# Design review: a minibinder against a YegP family protein

The target was a YegP family protein from Ruminococcus flavefaciens.

Target sequence: MPLYYFTINNTNGTFNIVLKKNNCEVIARSEDKIRGDINTVKEDINEVASSKSKERFEIYTDKSGNYRFRLKRGNGEVLLVSEPFANRGVLEEVIDEIVSTVPDVYVIRRKEDGSVFTEEYQRFFPV

Starting binder sequence: GKSVYELIVELLEELFKKDKNVTFEEALKEFQKKYPDITKDKEYFKKISSLMYILYNEVREANQ

The predicted pose of the binder on its target:
Amino acid sequence: MPLYYFTINNTNGTFNIVLKKNNCEVIARSEDKIRGDINTVKEDINEVASSKSKERFEIYTDKSGNYRFRLKRGNGEVLLVSEPFANRGVLEEVIDEIVSTVPDVYVIRRKEDGSVFTEEYQRFFPV
Amino acid sequence: GKSVYELIVELLEELFKKDKNVTFEEALKEFQKKYPDITKDKEYFKKISSLMYILYNEVREANQ
Repeated sequence: MPLYYFTINNTNGTFNIVLKKNNCEVIARSEDKIRGDINTVKEDINEVASSKSKERFEIYTDKSGNYRFRLKRGNGEVLLVSEPFANRGVLEEVIDEIVSTVPDVYVIRRKEDGSVFTEEYQRFFPV
Repeated sequence: GKSVYELIVELLEELFKKDKNVTFEEALKEFQKKYPDITKDKEYFKKISSLMYILYNEVREANQ
């Protein structure tokens, strides 16, 4: 089981993306709902997850003085913004871990109340 | 037919309805009991266990 994983949460064709550690701690999430084709969203996230490159991570200081990262597409568009970290070194270690591992990507279909439907994650478990 | 993902989520939702405090270990044992043909291959079962751990946590959070 990988140390990190993405969920692509599909609520009636609108997506939000969450990056979690395998202890279920949320590391980053998309700020806005994403509309579009599920396969395009999957490809974007798989490209980021498999890149093994820090260049898509931009570290910045938020208004409260905490450190965060932005995770970007190849075209520079922001996909996810991290939760706040009080310590920059801890944030950098998290980025190193994400890059050095290959996070799994799961598609989770959700009802309006947040309950789970599951779409098949075909990359790892074809049926 | 239903995918392995669907079988896992269906079982987890059933288990959480009966007991909100069901543990991952208990849920995994129930899945093995219900689907022995799927889970008898040890290598495949490791992959299912990883997937089930992820889905257990997502379903648990959705039921809080």

All complexes described here were modelled, and all binding outcomes were predicted from them rather than measured.

## Helices 1 and 4 at the target's two ends

With S50G, in binder helix 4, predicted recognition of the target continued about unaltered. Neither version could be placed reliably on the target, so there were no contacts to compare. The starting design remained the reference, the best design so far and the parent of the next mutant.

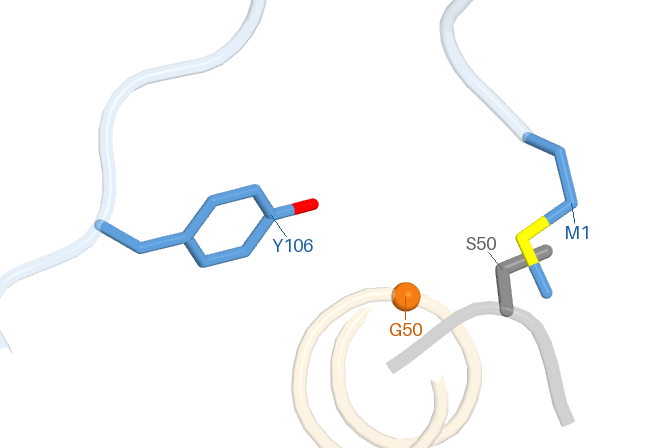
S50G near target M1 and Y106, with the old side chain gray, the new one orange and target residues blue. Dashes in these pictures mark polar contacts in a single prediction; only those that persist from model to model count as bonds in the text.

Benchmarked against the reference, the helix 1 mutant E6A ranked far higher for predicted binding. The binder now took up a defined position, with A6 resting against target T118. Since T118 is followed by two glutamates, removing a negative charge may have eased repulsion, and the small side chain may have allowed a closer approach. This mutant became the reference.

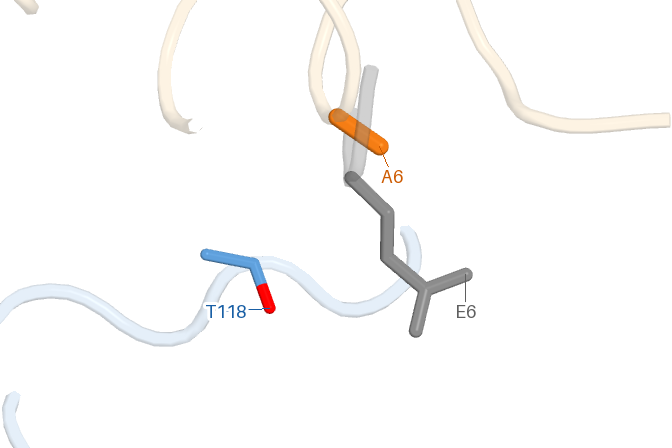
E6A beside target T118.

For L51D, I54Y and L55D together, computed binding was far lower. In the reference, these helix 4 residues lay against target M1, against target Y5 and marginally against target I108, respectively, whereas the mutant had no dependable placement. Two charges and a bulky ring plausibly spoiled a nonpolar face, though their effects could not be separated.

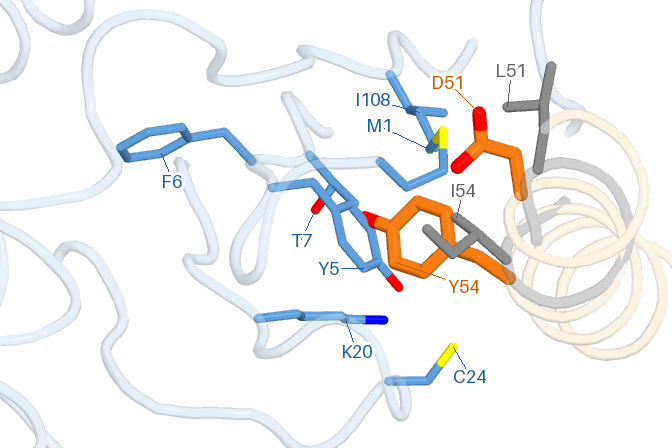
I54Y and L51D laid onto the reference pose, with target residues including M1, Y5 and I108.

What binder Y5V did to predicted binding was weaken it greatly. The binder's tyrosine had leaned on target Y121, and with valine no convincing complex formed. Valine may have been too short to reach the target, and its branching also suits helices poorly.

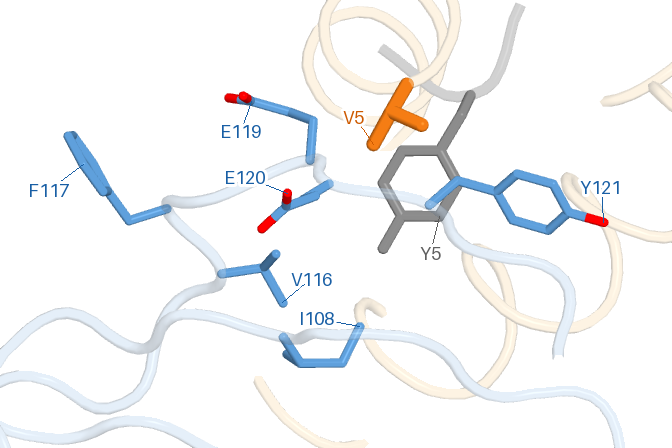
Binder Y5V among target residues including V116, F117 and Y121.

Combining Y5M, S50N and E58F left the design a much weaker binder in the prediction, without a settled position. Binder Y5 had contacted target Y121, and S50 target M1. Binder E58 had done more, packing against and hydrogen bonding to target Y5, forming salt bridges with target K20 and R110, and making a backbone hydrogen bond with R110. Phenylalanine cannot supply that charge pairing, which made E58F a suspect, though it was not isolated.

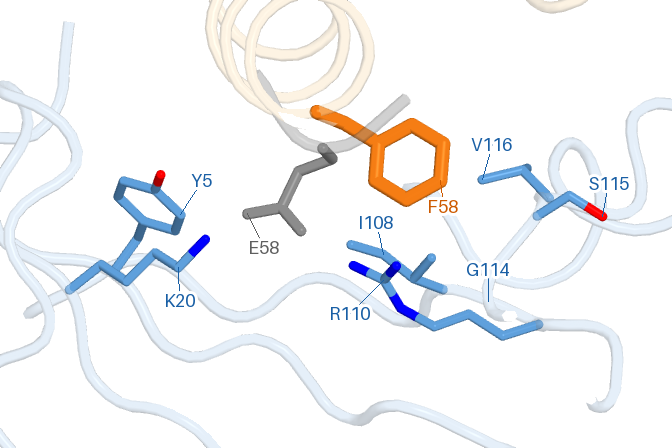
E58F with target residues including Y5, K20 and R110.

## Helix 4 at target K20, I108 and R110

Per the model, binding after E61M moved neither up nor down appreciably. Salt bridges to target K20 and R110 gave way to glancing methionine contacts, while binder E58 gained packing against R110. The charge at 61 appeared dispensable, perhaps because E58 already paired with both residues. The mutation was not kept.

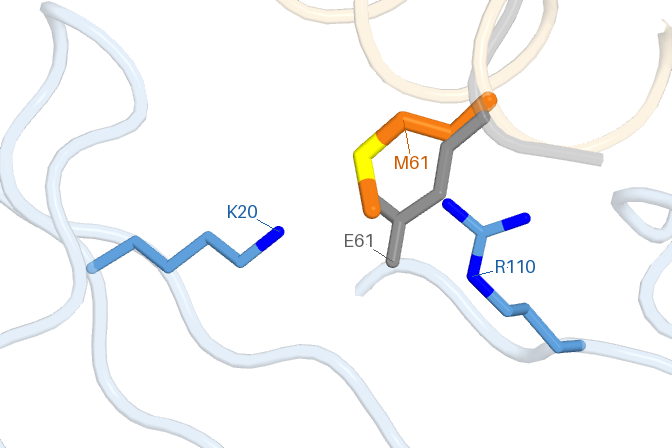
E61M beside target K20 and R110.

When L55M was made, predicted recognition of the target deteriorated. Leucine had grazed target I108, and methionine instead grazed target V116. Binder Y53 gained a hydrogen bond to the backbone of target N22, but binder E58 lost its packing against target Y5 and its backbone hydrogen bond with target R110, and E61 lost its salt bridge to R110. The longer side chain may have nudged helix 4 out of its seat.

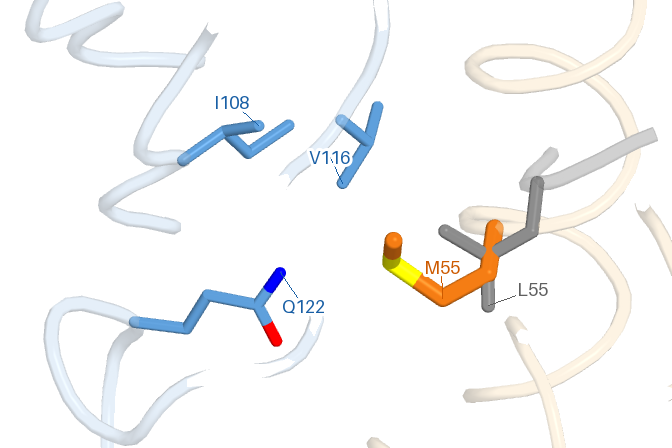
L55M with target I108, V116 and Q122.

Set against the reference, E58K ranked far lower for modelled binding. No reliable arrangement replaced the glutamate's network with target Y5, K20 and R110. The reversed charge probably turned attraction to the two basic residues into repulsion.

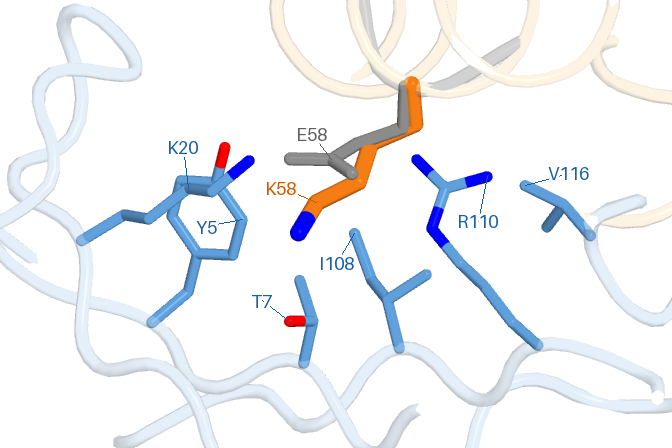
E58K laid onto the reference pose, with target residues including Y5, K20 and R110.

## Helix 1 and the acidic end of helix 4

For binder Y5H, predicted binding was higher. Where tyrosine had leaned on target Y121, histidine hydrogen bonded to target Y106 and the backbone of F117, and nestled against T118 and E120. Its compact ring, able to donate and accept hydrogen bonds, seemed to suit this site better than the larger tyrosine or the short, nonpolar valine. The reference now carried Y5H and E6A.

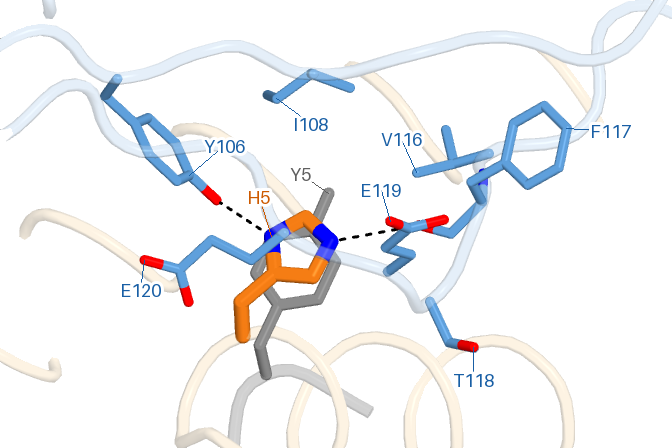
Binder Y5H with target residues including Y106, F117, T118 and E120.

The joint effect of E13G, I54L and E58D was to weaken computed binding sharply. Binder E13 had brushed target V116, I54 had sat against target Y5 and N22, and E58 had held its polar network while also contacting target I108. The mutant could not be positioned with confidence, and the loss could not be assigned to any one mutation.

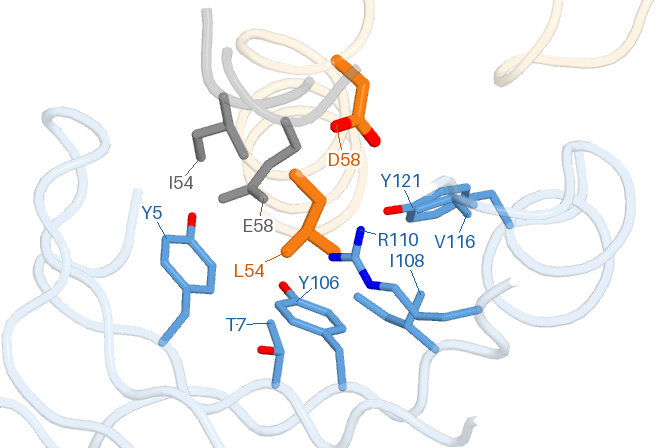
E58D and I54L with target residues including Y5, Y106, I108 and R110.

E61V left the design about an equally good binder in the prediction. A salt bridge with target R110 became a faint touch, again suggesting that this charge pair added little. The reference kept E61.

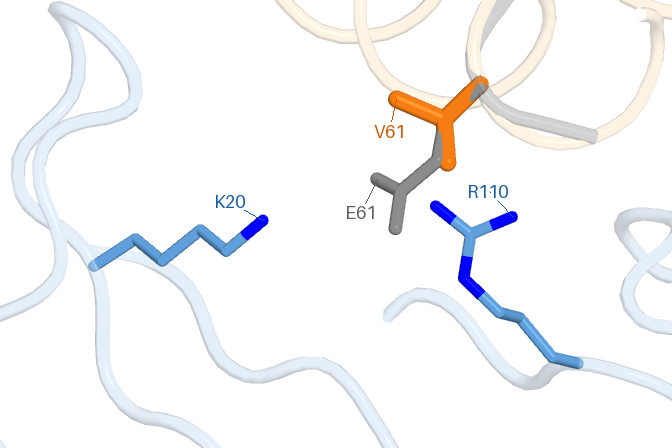
E61V beside target K20 and R110.

Per the model, binding after E13L moved steeply downward. The glutamate had only skimmed target V116, yet the leucine mutant had no trustworthy bound position. So slight a contact did not explain the loss.

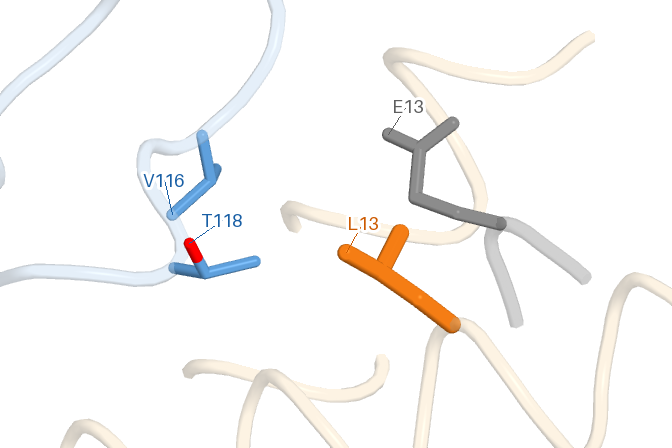
E13L near target V116 and T118.

## Along helix 4 and the other helices

With K47E, L51K and E58Q, predicted recognition deteriorated severely, and the binder sat differently on the target. Binder residue 47 went from grazing target M1 to packing against K20 and V26, with salt bridges to K20 and R110. Residue 51 left target M1 and Y106 for N22 and C24, hydrogen bonding to the N22 backbone. Binder Q58 had none of the glutamate's network and merely brushed target Y106. The target's basic pair may have drawn in the new glutamate once the old one was gone.

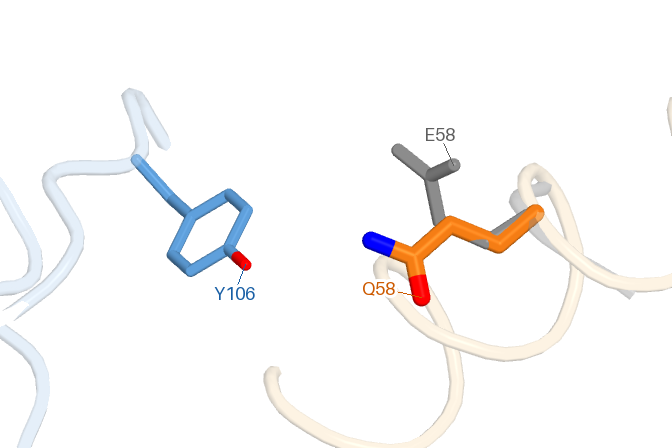
E58Q near target Y106, with the old binder laid onto the new pose.

Compared with the reference, E58D alone ranked far lower for predicted binding. Aspartate kept the charge, but the complex became uncertain. Being one methylene shorter, it probably could not reach target Y5, K20 and R110 together as glutamate had.

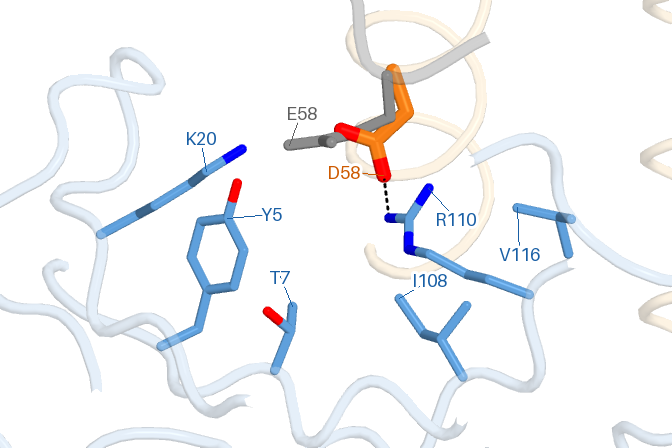
E58D with target residues including Y5, K20 and R110.

For V9P, K47Q and E58D together, modelled binding was far lower, and no clear placement emerged. Binder V9 had rested on target V116 and T118, and K47 had lightly touched target M1. E58D had already produced a large loss by itself, so any added harm, such as proline distorting helix 1, could not be judged.

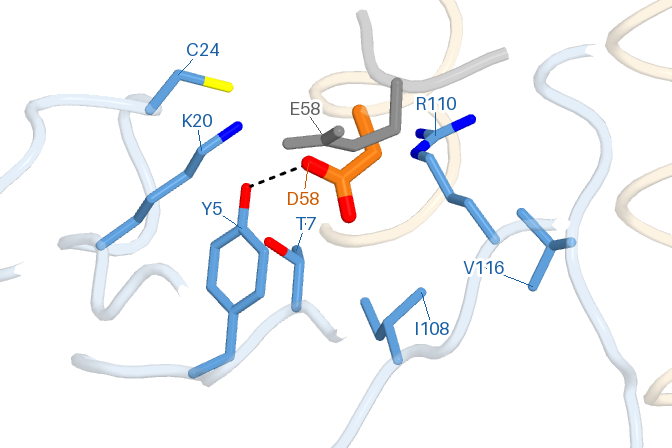
E58D with target residues including Y5, K20, C24 and R110.

What I38L, Y56W and N57H together did to predicted binding was strengthen it. Binder positions 38, in helix 3, and 56 had no persistent target contact before or after. H57 lay against target C24 as asparagine had, and binder L51 lost its contact with target M1. These contacts did not explain the gain, and no single mutation could be credited. All three were kept.

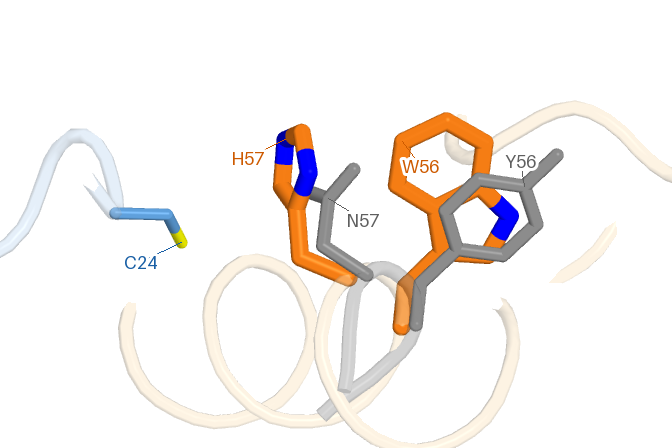
N57H and Y56W with target C24.

## The whole interface

The best design carried Y5H, E6A, I38L, Y56W and N57H. It ranked far above the start for predicted binding, and its interface was modelled with confidence.

Final binder sequence: GKSVHALIVELLEELFKKDKNVTFEEALKEFQKKYPDLTKDKEYFKKISSLMYILWHEVREANQ

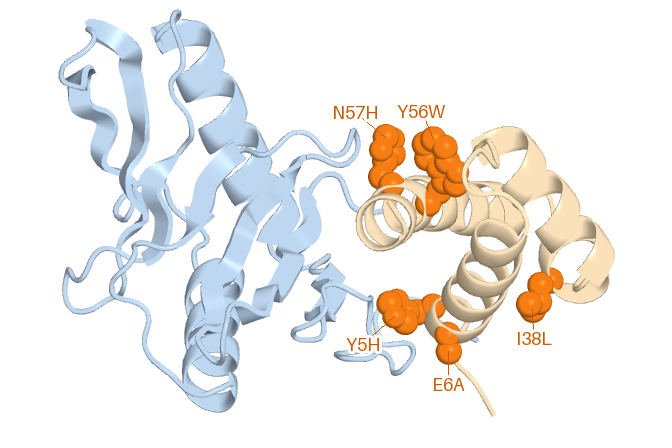
The final complex, with the target pale blue, the binder pale orange and side chains that differ from the start as orange spheres.

The predictions most clearly favored glutamate at binder position 58, apparently for both the charge and the reach to engage target Y5, K20 and R110. Nearby, they favored keeping nonpolar residues on helix 4: L51 against target Y106 and F125, I54 against target Y5, N22 and Y106, and L55 against target I108. Binder Y44, K47 and I48 also met target F125, and Y53 and H57 met target C24, though none of these was tested alone. Position 61 tolerated methionine or valine.

On helix 1, the predictions favored a hydrogen-bonding histidine at 5 and a small, uncharged alanine at 6, although A6 was not among the final contacts. Binder V9 supplied nonpolar packing against target V116 and T118.

The changes the predictions disfavored were shortening E58 or reversing its charge, valine at 5, leucine at 13 and methionine at 55. Charges at 51 or 55 and proline at 9 also looked best avoided, though that evidence came only from combined mutations.